The target was a bacterial protein containing a DUF5615 domain. Its site consisted mainly of loops and neighbouring helices, with a largely polar surface and an exposed phenylalanine.

Target sequence: MIKFLADENFNNQIVRGILRQNPDIDLVRVQDVNLSGFDDPTVLDWAAKQERIVLTHDVATMITFAYQRIQVGLSMPGLFEVSRRVPVGLAIEEIILIAECSLEGEWEGQVRFLPLR

The binder was an antibody Fv with this starting sequence: VH: EVQLQESGPSLVKPSQTLSLTCSVTGDTSSLNQLSWIRKFPGNKLEYMGYINVPGSTYYHPSLKSRISITRDTSKNQYYLQLNSVTTEDTATYYCASYSGSVWGAGTTVTVSS VL: DIVLTQSPATLSVTPGDSVSLSCRASQSVFQNLHWYQQKSHESPRLLIKYIDERESGIPSRFSGSGSGTDFTLSINSVETEDFGMYFCQQSDDKPYTFGGGTKLEIK

Here is the predicted structure of the unmutated complex.
């Protein structure tokens, strides 16, 4: 089953909803792993070493650094951007579906915007 | 468990530089970012800035021209330098983990002639 | 800068009373609102992080609630060791700021 890292400003209500509905999903937050206040390149490097897909609301700096990792050939297990305008229930449903239905490594090098089409 | 302790002078003259050290002991690997906070007379707290393990810093805009936060990883020490102090810099100075889970005991610095 | 306004400035209570301390932000701080206690001659102590997450080792009588701009720290059945200053702090936008504090004192 694929694993996630939610960045520090990712909505806690989405995280709680995911884990309430499927407590077997491996999702940790930046603040849970002592990465609070670290810059985006460091967070992405930690996520890559842990084979974790990053969840973020950030459409600017986090995505930019994710593409930079890909450009230079570094591992990037995946990144999902969720707009704050996406209803919390839809975000929960989408992430649970991805967690339950994805193959390991399926999202390597990909930056995707949720919900998927 | 990690412990933090501030040290430095208790009295500094106006226009001089205030230099403080934060010494880290215990499980130093759990400290990812170190903040400096000060408490003025009258119970006002100010977040002065931080430095993270890679060495990136943030400084409060009102202090940016005269503050420096640095570290020596080999000594497990972090440093605060505040140039050109005035009596308005009289405060108790704390170092703390970024999360706020661990604080030093604080050191009171008086700026006076 | 985001201004955090705490009220009341002082609460006088008897041990065993339950109290609520208010923190209002001048703009939304999302979920990035934290509560500290500071007793005389001690360093600040983190109580609640991210609105409602109790820090490890903090008694269950402390709880946080709120959203956006309006936040509350609740203490159910105040104990004698709870008297002191309480500060809210936001980490949503730099510079990070603290409220002016509420003093909880024995009646």
């Amino acid at each position: 089953m694929i694993k996630f890292l939610a960045d520090e400003n990712f909505n806690n209500q989405i995280v709680r909803g995911i884990l309430r509905q499927n407590p077997d999903i491996d999702l940790v937050r930046v603040q849970d792993v002592n990465l609070s206040g670290f810059d985006d390149p460091t967070v992405l490097d930690w996520a890559a070493k842990q084979e974790r897909i990053v969840l973020t609301h950030d459409v600017a700096t986090m995505i930019t650094f994710a593409y930079q990792r890909i450009q230079v050939g570094l591992s990037m297990p995946g990144l999902f951007e969720v707009s704050r305008r996406v209803p919390v229930g839809l975000a929960i449903e989408e992430i649970i579906l991805i967690a339950e239905c994805s193959l390991e490594g399926e999202w390597e090098g990909q930056v995707r915007f949720l919900p998927l089409r | 468990e990690v412990q933090l302790q501030e040290s430095g002078p208790s009295l500094v003259k106006p226009s001089q530089t205030l230099s403080l050290t934060c010494s880290v002991t215990g499980d130093t690997s759990s400290l990812n970012q170190l903040s400096w906070i000060r408490k003025f007379p009258g119970n006002k707290l100010e977040y002065m800035g931080y430095i993270n393990v890679p060495g990136s810093t943030y400084y409060h805009p009102s202090l940016k021209s005269r503050i420096s936060i640095t570290r020596d990883t080999s000594k497990n020490q972090y440093y605060l330098q505040l140039n050109s102090v005035t009596t308005e810099d009289t405060a108790t100075y704390y170092c703390a983990s970024y999360s706020g889970s661990v604080w030093g005991a604080g050191t009171t610095v008086t700026v006076s002639s | 800068d985001i201004v955090l306004t705490q009220s009341p400035a002082t609460l006088s209570v008897t041990p065993g009373d339950s109290v609520s301390l208010s923190c209002r932000a001048s703009q939304s701080v999302f979920q990035n609102l934290h509560w500290y206690q500071q007793k005389s001659h001690e360093s600040p102590r983190l109580l609640i992080k991210y609105i409602d997450e109790r820090e490890s080792g903090i008694p269950s009588r402390f709880s946080g609630s709120g959203s956006g701009t309006d936040f509350t720290l609740s203490i159910n059945s105040v104990e004698t060791e709870d008297f002191g200053m309480y500060f809210c702090q936001q980490s949503d936008d730099k510079p990070y700021t603290f409220g002016g504090g509420t003093k909880l004192e024995i009646k």

Residues are numbered sequentially along each chain, without an antibody numbering scheme. All structures and effects on binding were computed with a model, and none was measured.

The first candidate carried VL Y50Q in CDR-L2, where the tyrosine hydrogen-bonded to target Glu8 and lay against target Gln31. In this model, the mutation appeared to leave the Fv far worse at binding. No reliable complex emerged, suggesting that a flexible amide could not replace the ring and its hydroxyl.

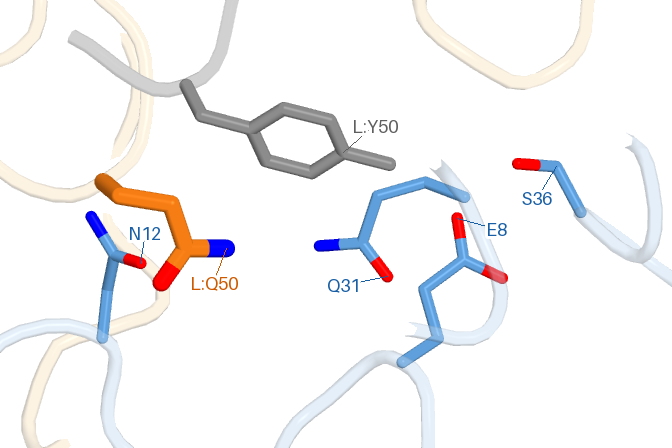
VL Y50Q, with the old side chain gray, the new one orange, and target Glu8, Asn12, Gln31 and Ser36 blue. Each close-up shows one of several predicted models, with close polar atoms joined by dashes; the description keeps to bonds found in a majority of the models.

VL F30Q replaced a CDR-L1 phenylalanine that rested on target Asn9, Asn11 and Arg84. For binding, it was predicted to be neutral, and the baseline stayed. The glutamine hydrogen-bonded to target Arg84, and VL Tyr50 gained a bond to target Ser36. These polar contacts may have just offset the lost packing.

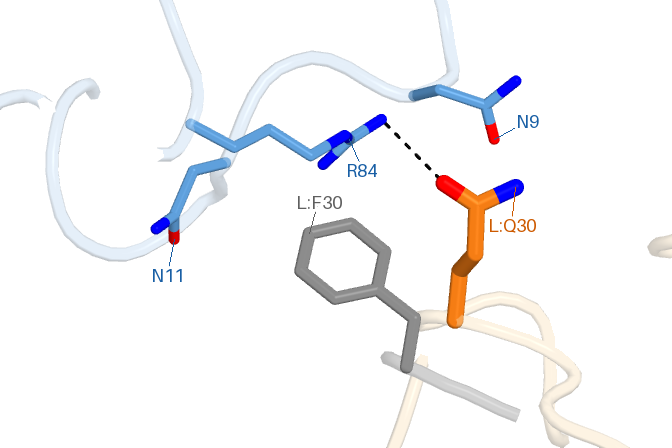
VL F30Q beside target Asn9, Asn11 and Arg84.

VH N32Q + VL Y50P changed the tyrosine over target Glu8 together with a CDR-H1 asparagine, which bonded to the backbone of target Asn34 and packed against that residue and Phe38. Compared with the baseline, the pair was predicted to reduce affinity sharply. The model could not place the Fv with confidence. Proline lacks tyrosine's contact groups and constrains the backbone, a plausible cause, although neither mutation was tested alone.

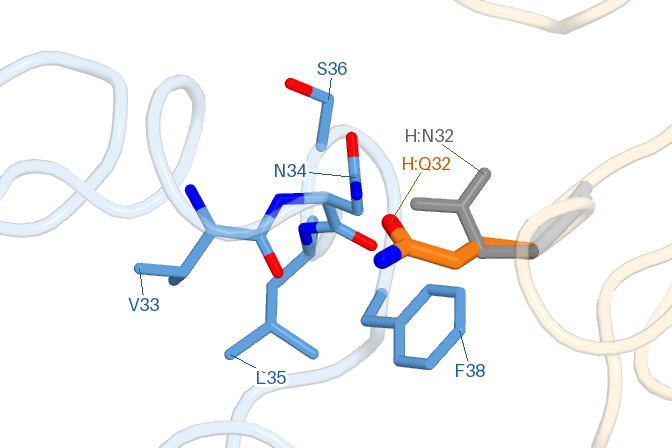
VH N32Q laid onto the baseline pose, near target Asn34, Ser36 and Phe38.

VH N32H + VH Y98K altered the same asparagine and a CDR-H3 tyrosine lying against target Ser36 and Gly37. The modelled Fv appeared much worse at binding, and its position was uncertain. Lysine may have been a poor substitute for a flat ring against this loop, but the histidine could also have contributed.

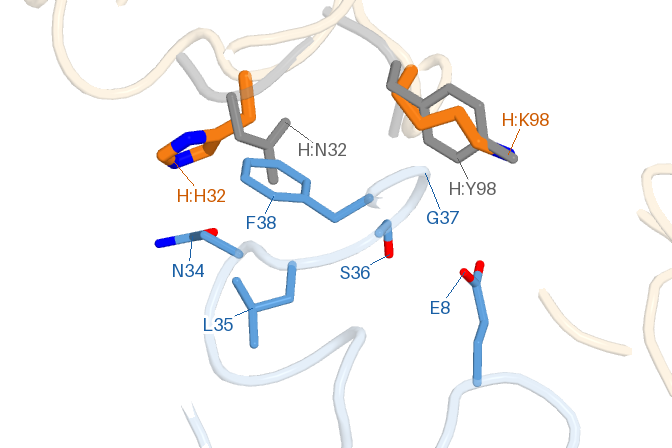
VH N32H + VH Y98K, with target Asn34, Ser36, Gly37 and Phe38.

VH S30N + VL Y50D replaced a CDR-H1 serine that only grazed target Asn34, along with the tyrosine bonded to target Glu8. The computed effect on binding was strongly detrimental. No dependable pose remained to inspect, but aspartate would have removed the ring and brought a negative charge near that glutamate.

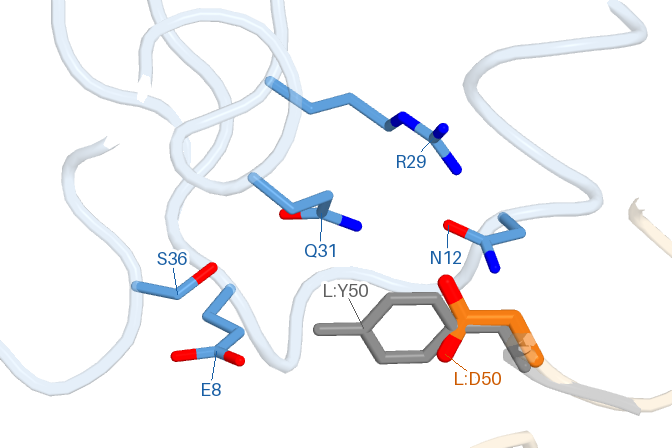
VL Y50D laid onto the baseline pose, near target Glu8, Arg29 and Gln31.

VL Y50P + VL D52S changed that tyrosine and a CDR-L2 aspartate salt-bridged to target Arg16. Predicted affinity fell far below the baseline's, with no convincing bound arrangement. Losing either the tyrosine's contacts or the charge pair could have been responsible.

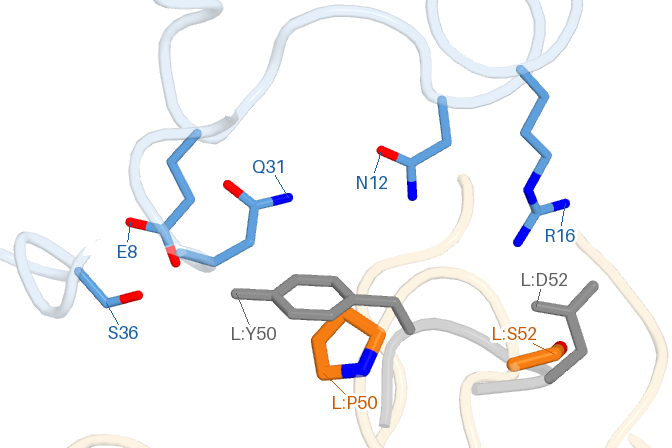
VL Y50P + VL D52S laid onto the baseline pose, with target Glu8, Arg16 and Gln31.

VL N32K replaced a CDR-L1 asparagine that hydrogen-bonded to target Asn9. In the model it left the Fv better at binding, and this candidate became the baseline. The lysine kept that bond while packing against target Glu8 and forming a salt bridge with it. VL Tyr50 also gained packing against target Glu8 and a bond to target Ser36. Giving the acidic residue a positive partner probably explained the gain.

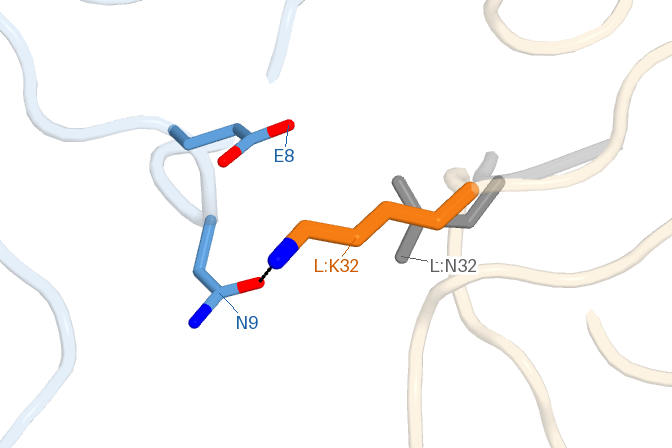
VL N32K beside target Glu8 and Asn9.

VH Y50L + VL Q31Y changed a CDR-H2 tyrosine that brushed target Gly37 and a CDR-L1 glutamine that bonded to the target backbone at Glu8, Phe10 and Asn12, also packing against Asn12. The pair was predicted to be highly detrimental to binding and gave no trustworthy pose. A bulky ring probably could not reproduce the glutamine's backbone bonds, though the VH mutation's share was unknown.

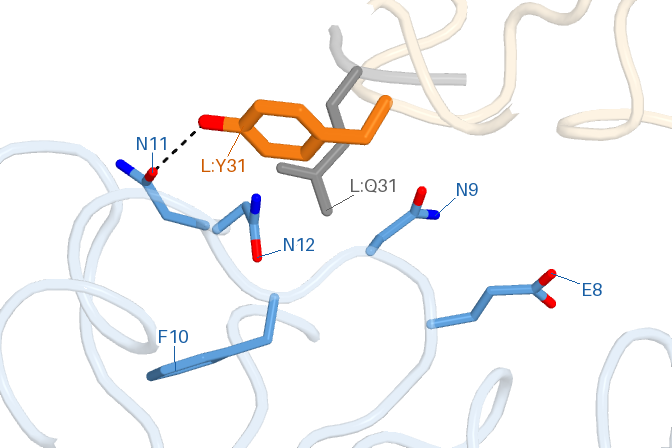
VL Q31Y beside the target stretch from Glu8 to Asn12.

VH N32Q + VL F30L revisited the asparagine against target Asn34 and Phe38 and the phenylalanine against target Asn9, Asn11 and Arg84. The pair was predicted roughly to preserve the baseline's affinity and was not kept. VH Gln32 retained the packing without the backbone bond, while VL Leu30 touched target Asn9 and Arg84 but not Asn11. This tolerance pointed to proline as the likelier problem in VH N32Q + VL Y50P.

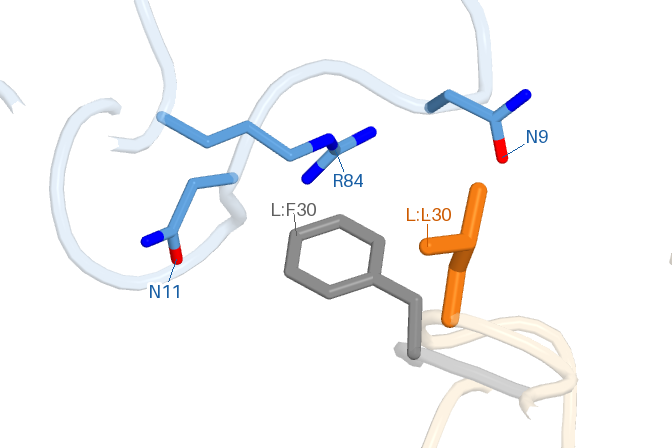
VL F30L from the paired mutations, with target Asn9, Asn11 and Arg84.

VL F30L was then tried alone, removing the same aromatic contacts. In this model the Fv appeared no better or worse at binding, so the baseline stood. Leucine packed only against target Asn9, and VL Lys32 lost its hydrogen bond to that residue. The ring's broader packing seemed dispensable.

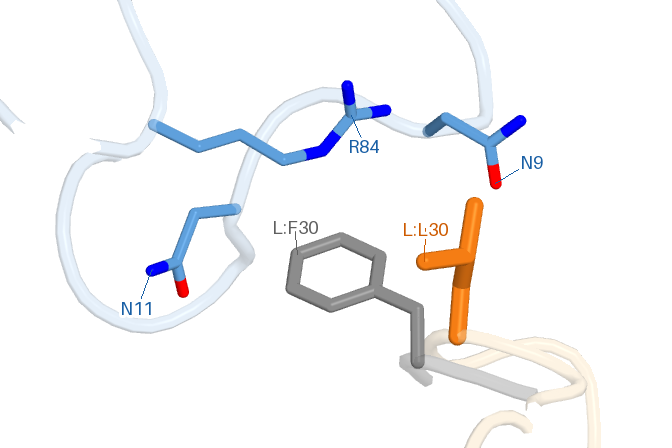
VL F30L near target Asn9, Asn11 and Arg84.

VL F30Q returned, now alongside VL Lys32, again replacing the ring on target Asn9, Asn11 and Arg84. It was predicted to be beneficial for binding and was carried forward. The glutamine bonded to target Arg84 and packed against target Asn9. VL Gln31 and Lys32 also gained packing on that asparagine, and VL Asp92 gained a hydrogen bond to it as Lys32 lost its own. Since F30Q had been neutral earlier, its value apparently depended on the lysine, perhaps through this rearranged polar network.

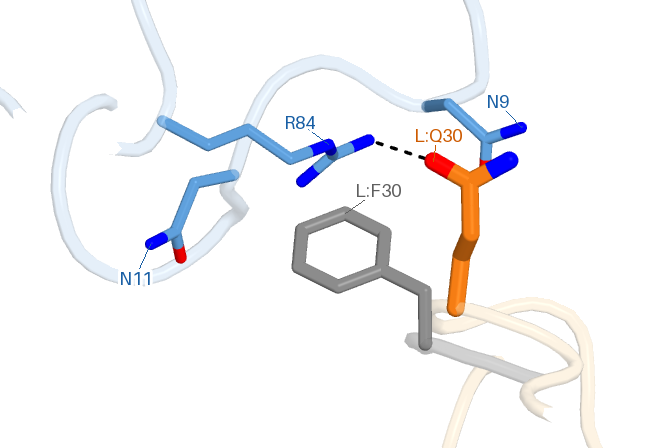
VL F30Q with target Asn9, Asn11 and Arg84.

VH P54L + VL D92E changed a CDR-H2 proline with no consistent target contact and the CDR-L3 aspartate bonded to target Asn9. Compared with the baseline, the pair was predicted to enhance affinity, and both mutations were kept. Leucine packed against target Phe38, while glutamate maintained the bond to target Asn9. Added hydrophobic contact with the phenylalanine was a plausible reason, but neither mutation was isolated.

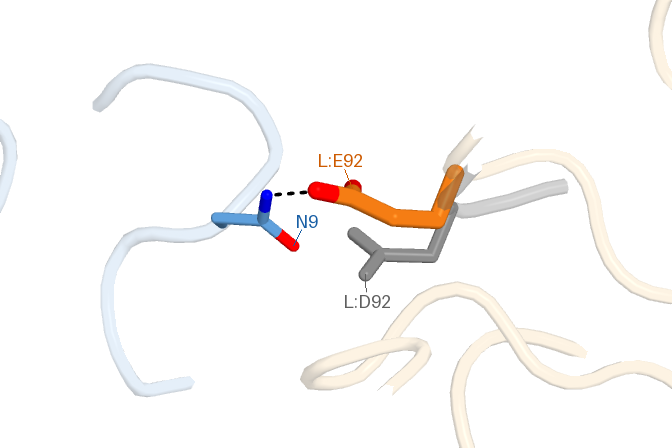
VL D92E beside target Asn9.

VL Q31N shortened the glutamine that bonded to the target backbone at Glu8, Phe10 and Asn12 and now lay against Asn9. The modelled Fv appeared far worse at binding. Of those bonds, asparagine kept only the one to target Glu8, and VL Gln30 lost its packing on target Asn9. The amide was unchanged, so reach was probably what mattered.

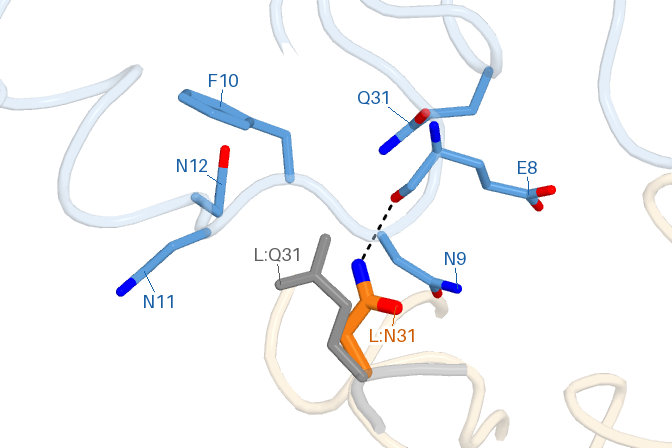
VL Q31N with target Glu8, Asn9, Phe10 and Asn12.

VH N32T + VL D52N replaced the asparagine at target Asn34 and Phe38 and the aspartate that paired with target Arg16 and by now bonded to target Gln13. For binding, the combination was computed to be detrimental. Threonine kept the old contacts, but VL Asn52 lost the bond and scarcely reached the arginine. The missing salt bridge was a likely cause, evidently not offset by a new bond from VL Glu53 to target Asn12.

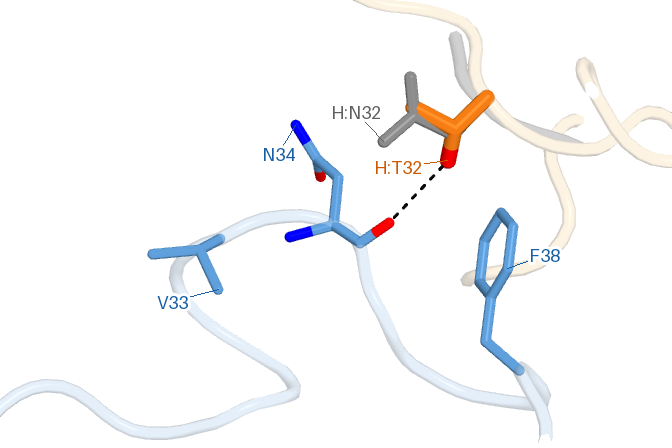
VH N32T beside target Val33, Asn34 and Phe38.

VL E53V replaced a CDR-L2 glutamate salt-bridged to target Arg29. Relative to the baseline, it was predicted to reduce affinity greatly. The model settled on no reliable complex, plausibly because a short, nonpolar side chain left the arginine without its partner.

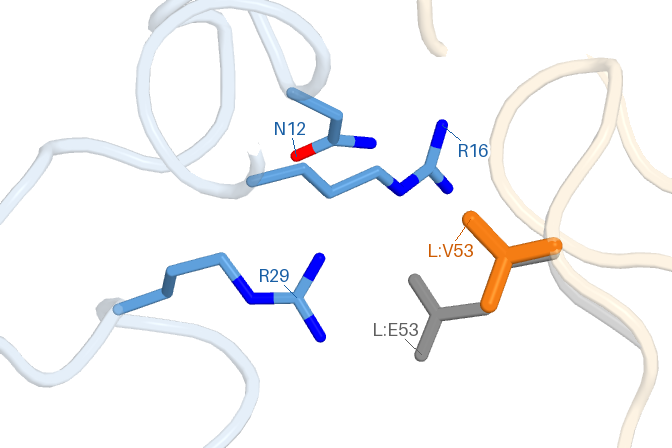
VL E53V laid onto the baseline pose, near target Asn12, Arg16 and Arg29.

VH N52M + VL Y50L changed a CDR-H2 asparagine resting on target Phe38 and the tyrosine that contacted target Glu8, Gln31 and Ser36. In this model the pair left the Fv much worse at binding, with its placement unresolved. Leucine could not supply the tyrosine's hydrogen bonds, which fitted the earlier losses at this position, although methionine may have contributed.

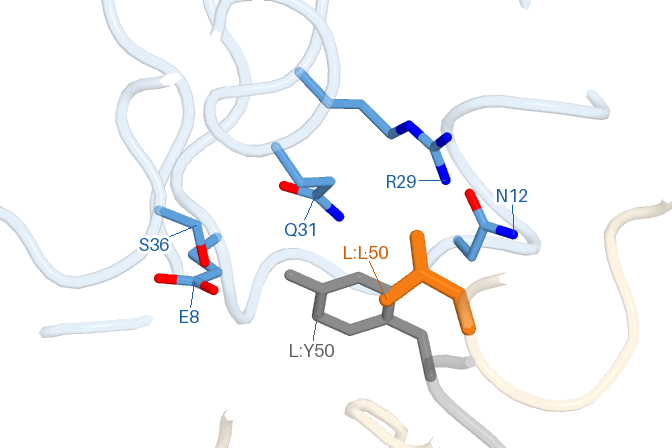
VL Y50L with target Glu8, Gln31 and Ser36.

The best design carried VH P54L + VL F30Q + VL N32K + VL D92E. Its predicted binding was far better than the starting design's, and its interface was modelled with confidence.

Final sequence: VH: EVQLQESGPSLVKPSQTLSLTCSVTGDTSSLNQLSWIRKFPGNKLEYMGYINVLGSTYYHPSLKSRISITRDTSKNQYYLQLNSVTTEDTATYYCASYSGSVWGAGTTVTVSS VL: DIVLTQSPATLSVTPGDSVSLSCRASQSVQQKLHWYQQKSHESPRLLIKYIDERESGIPSRFSGSGSGTDFTLSINSVETEDFGMYFCQQSEDKPYTFGGGTKLEIK

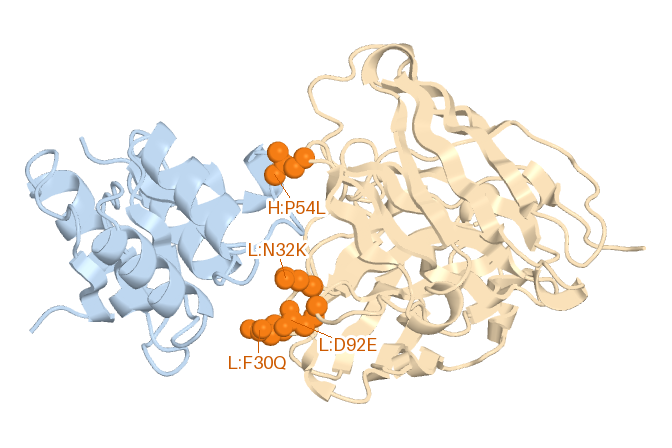
The final complex, with the target pale blue, the binder pale orange and side chains that differ from the start as orange spheres.

Overall, the predictions favored a polar VL surface fitted to the target stretch from Glu8 to Asn12. VL Gln31 supplied an amide long enough to reach the backbone, VL Lys32 a positive charge for target Glu8, and VL Tyr50 a ring and hydroxyl against target Glu8, Gln31 and Ser36. With the lysine present, glutamine was preferred over phenylalanine or leucine at VL position 30, while either acidic residue at VL position 92 could bond to target Asn9. The acidic VL Asp52 and Glu53 matched target Arg16 and Arg29.

On VH, the favored design surrounded target Phe38 with Asn32, Gln33, Asn52 and Leu54, and laid VH Tyr98 against target Ser36 and Gly37. Evidence for individual VH side chains was weaker, because none was changed alone. The predictions argued most clearly against replacing VL Tyr50, shortening VL Gln31 or removing the negative charges of CDR-L2.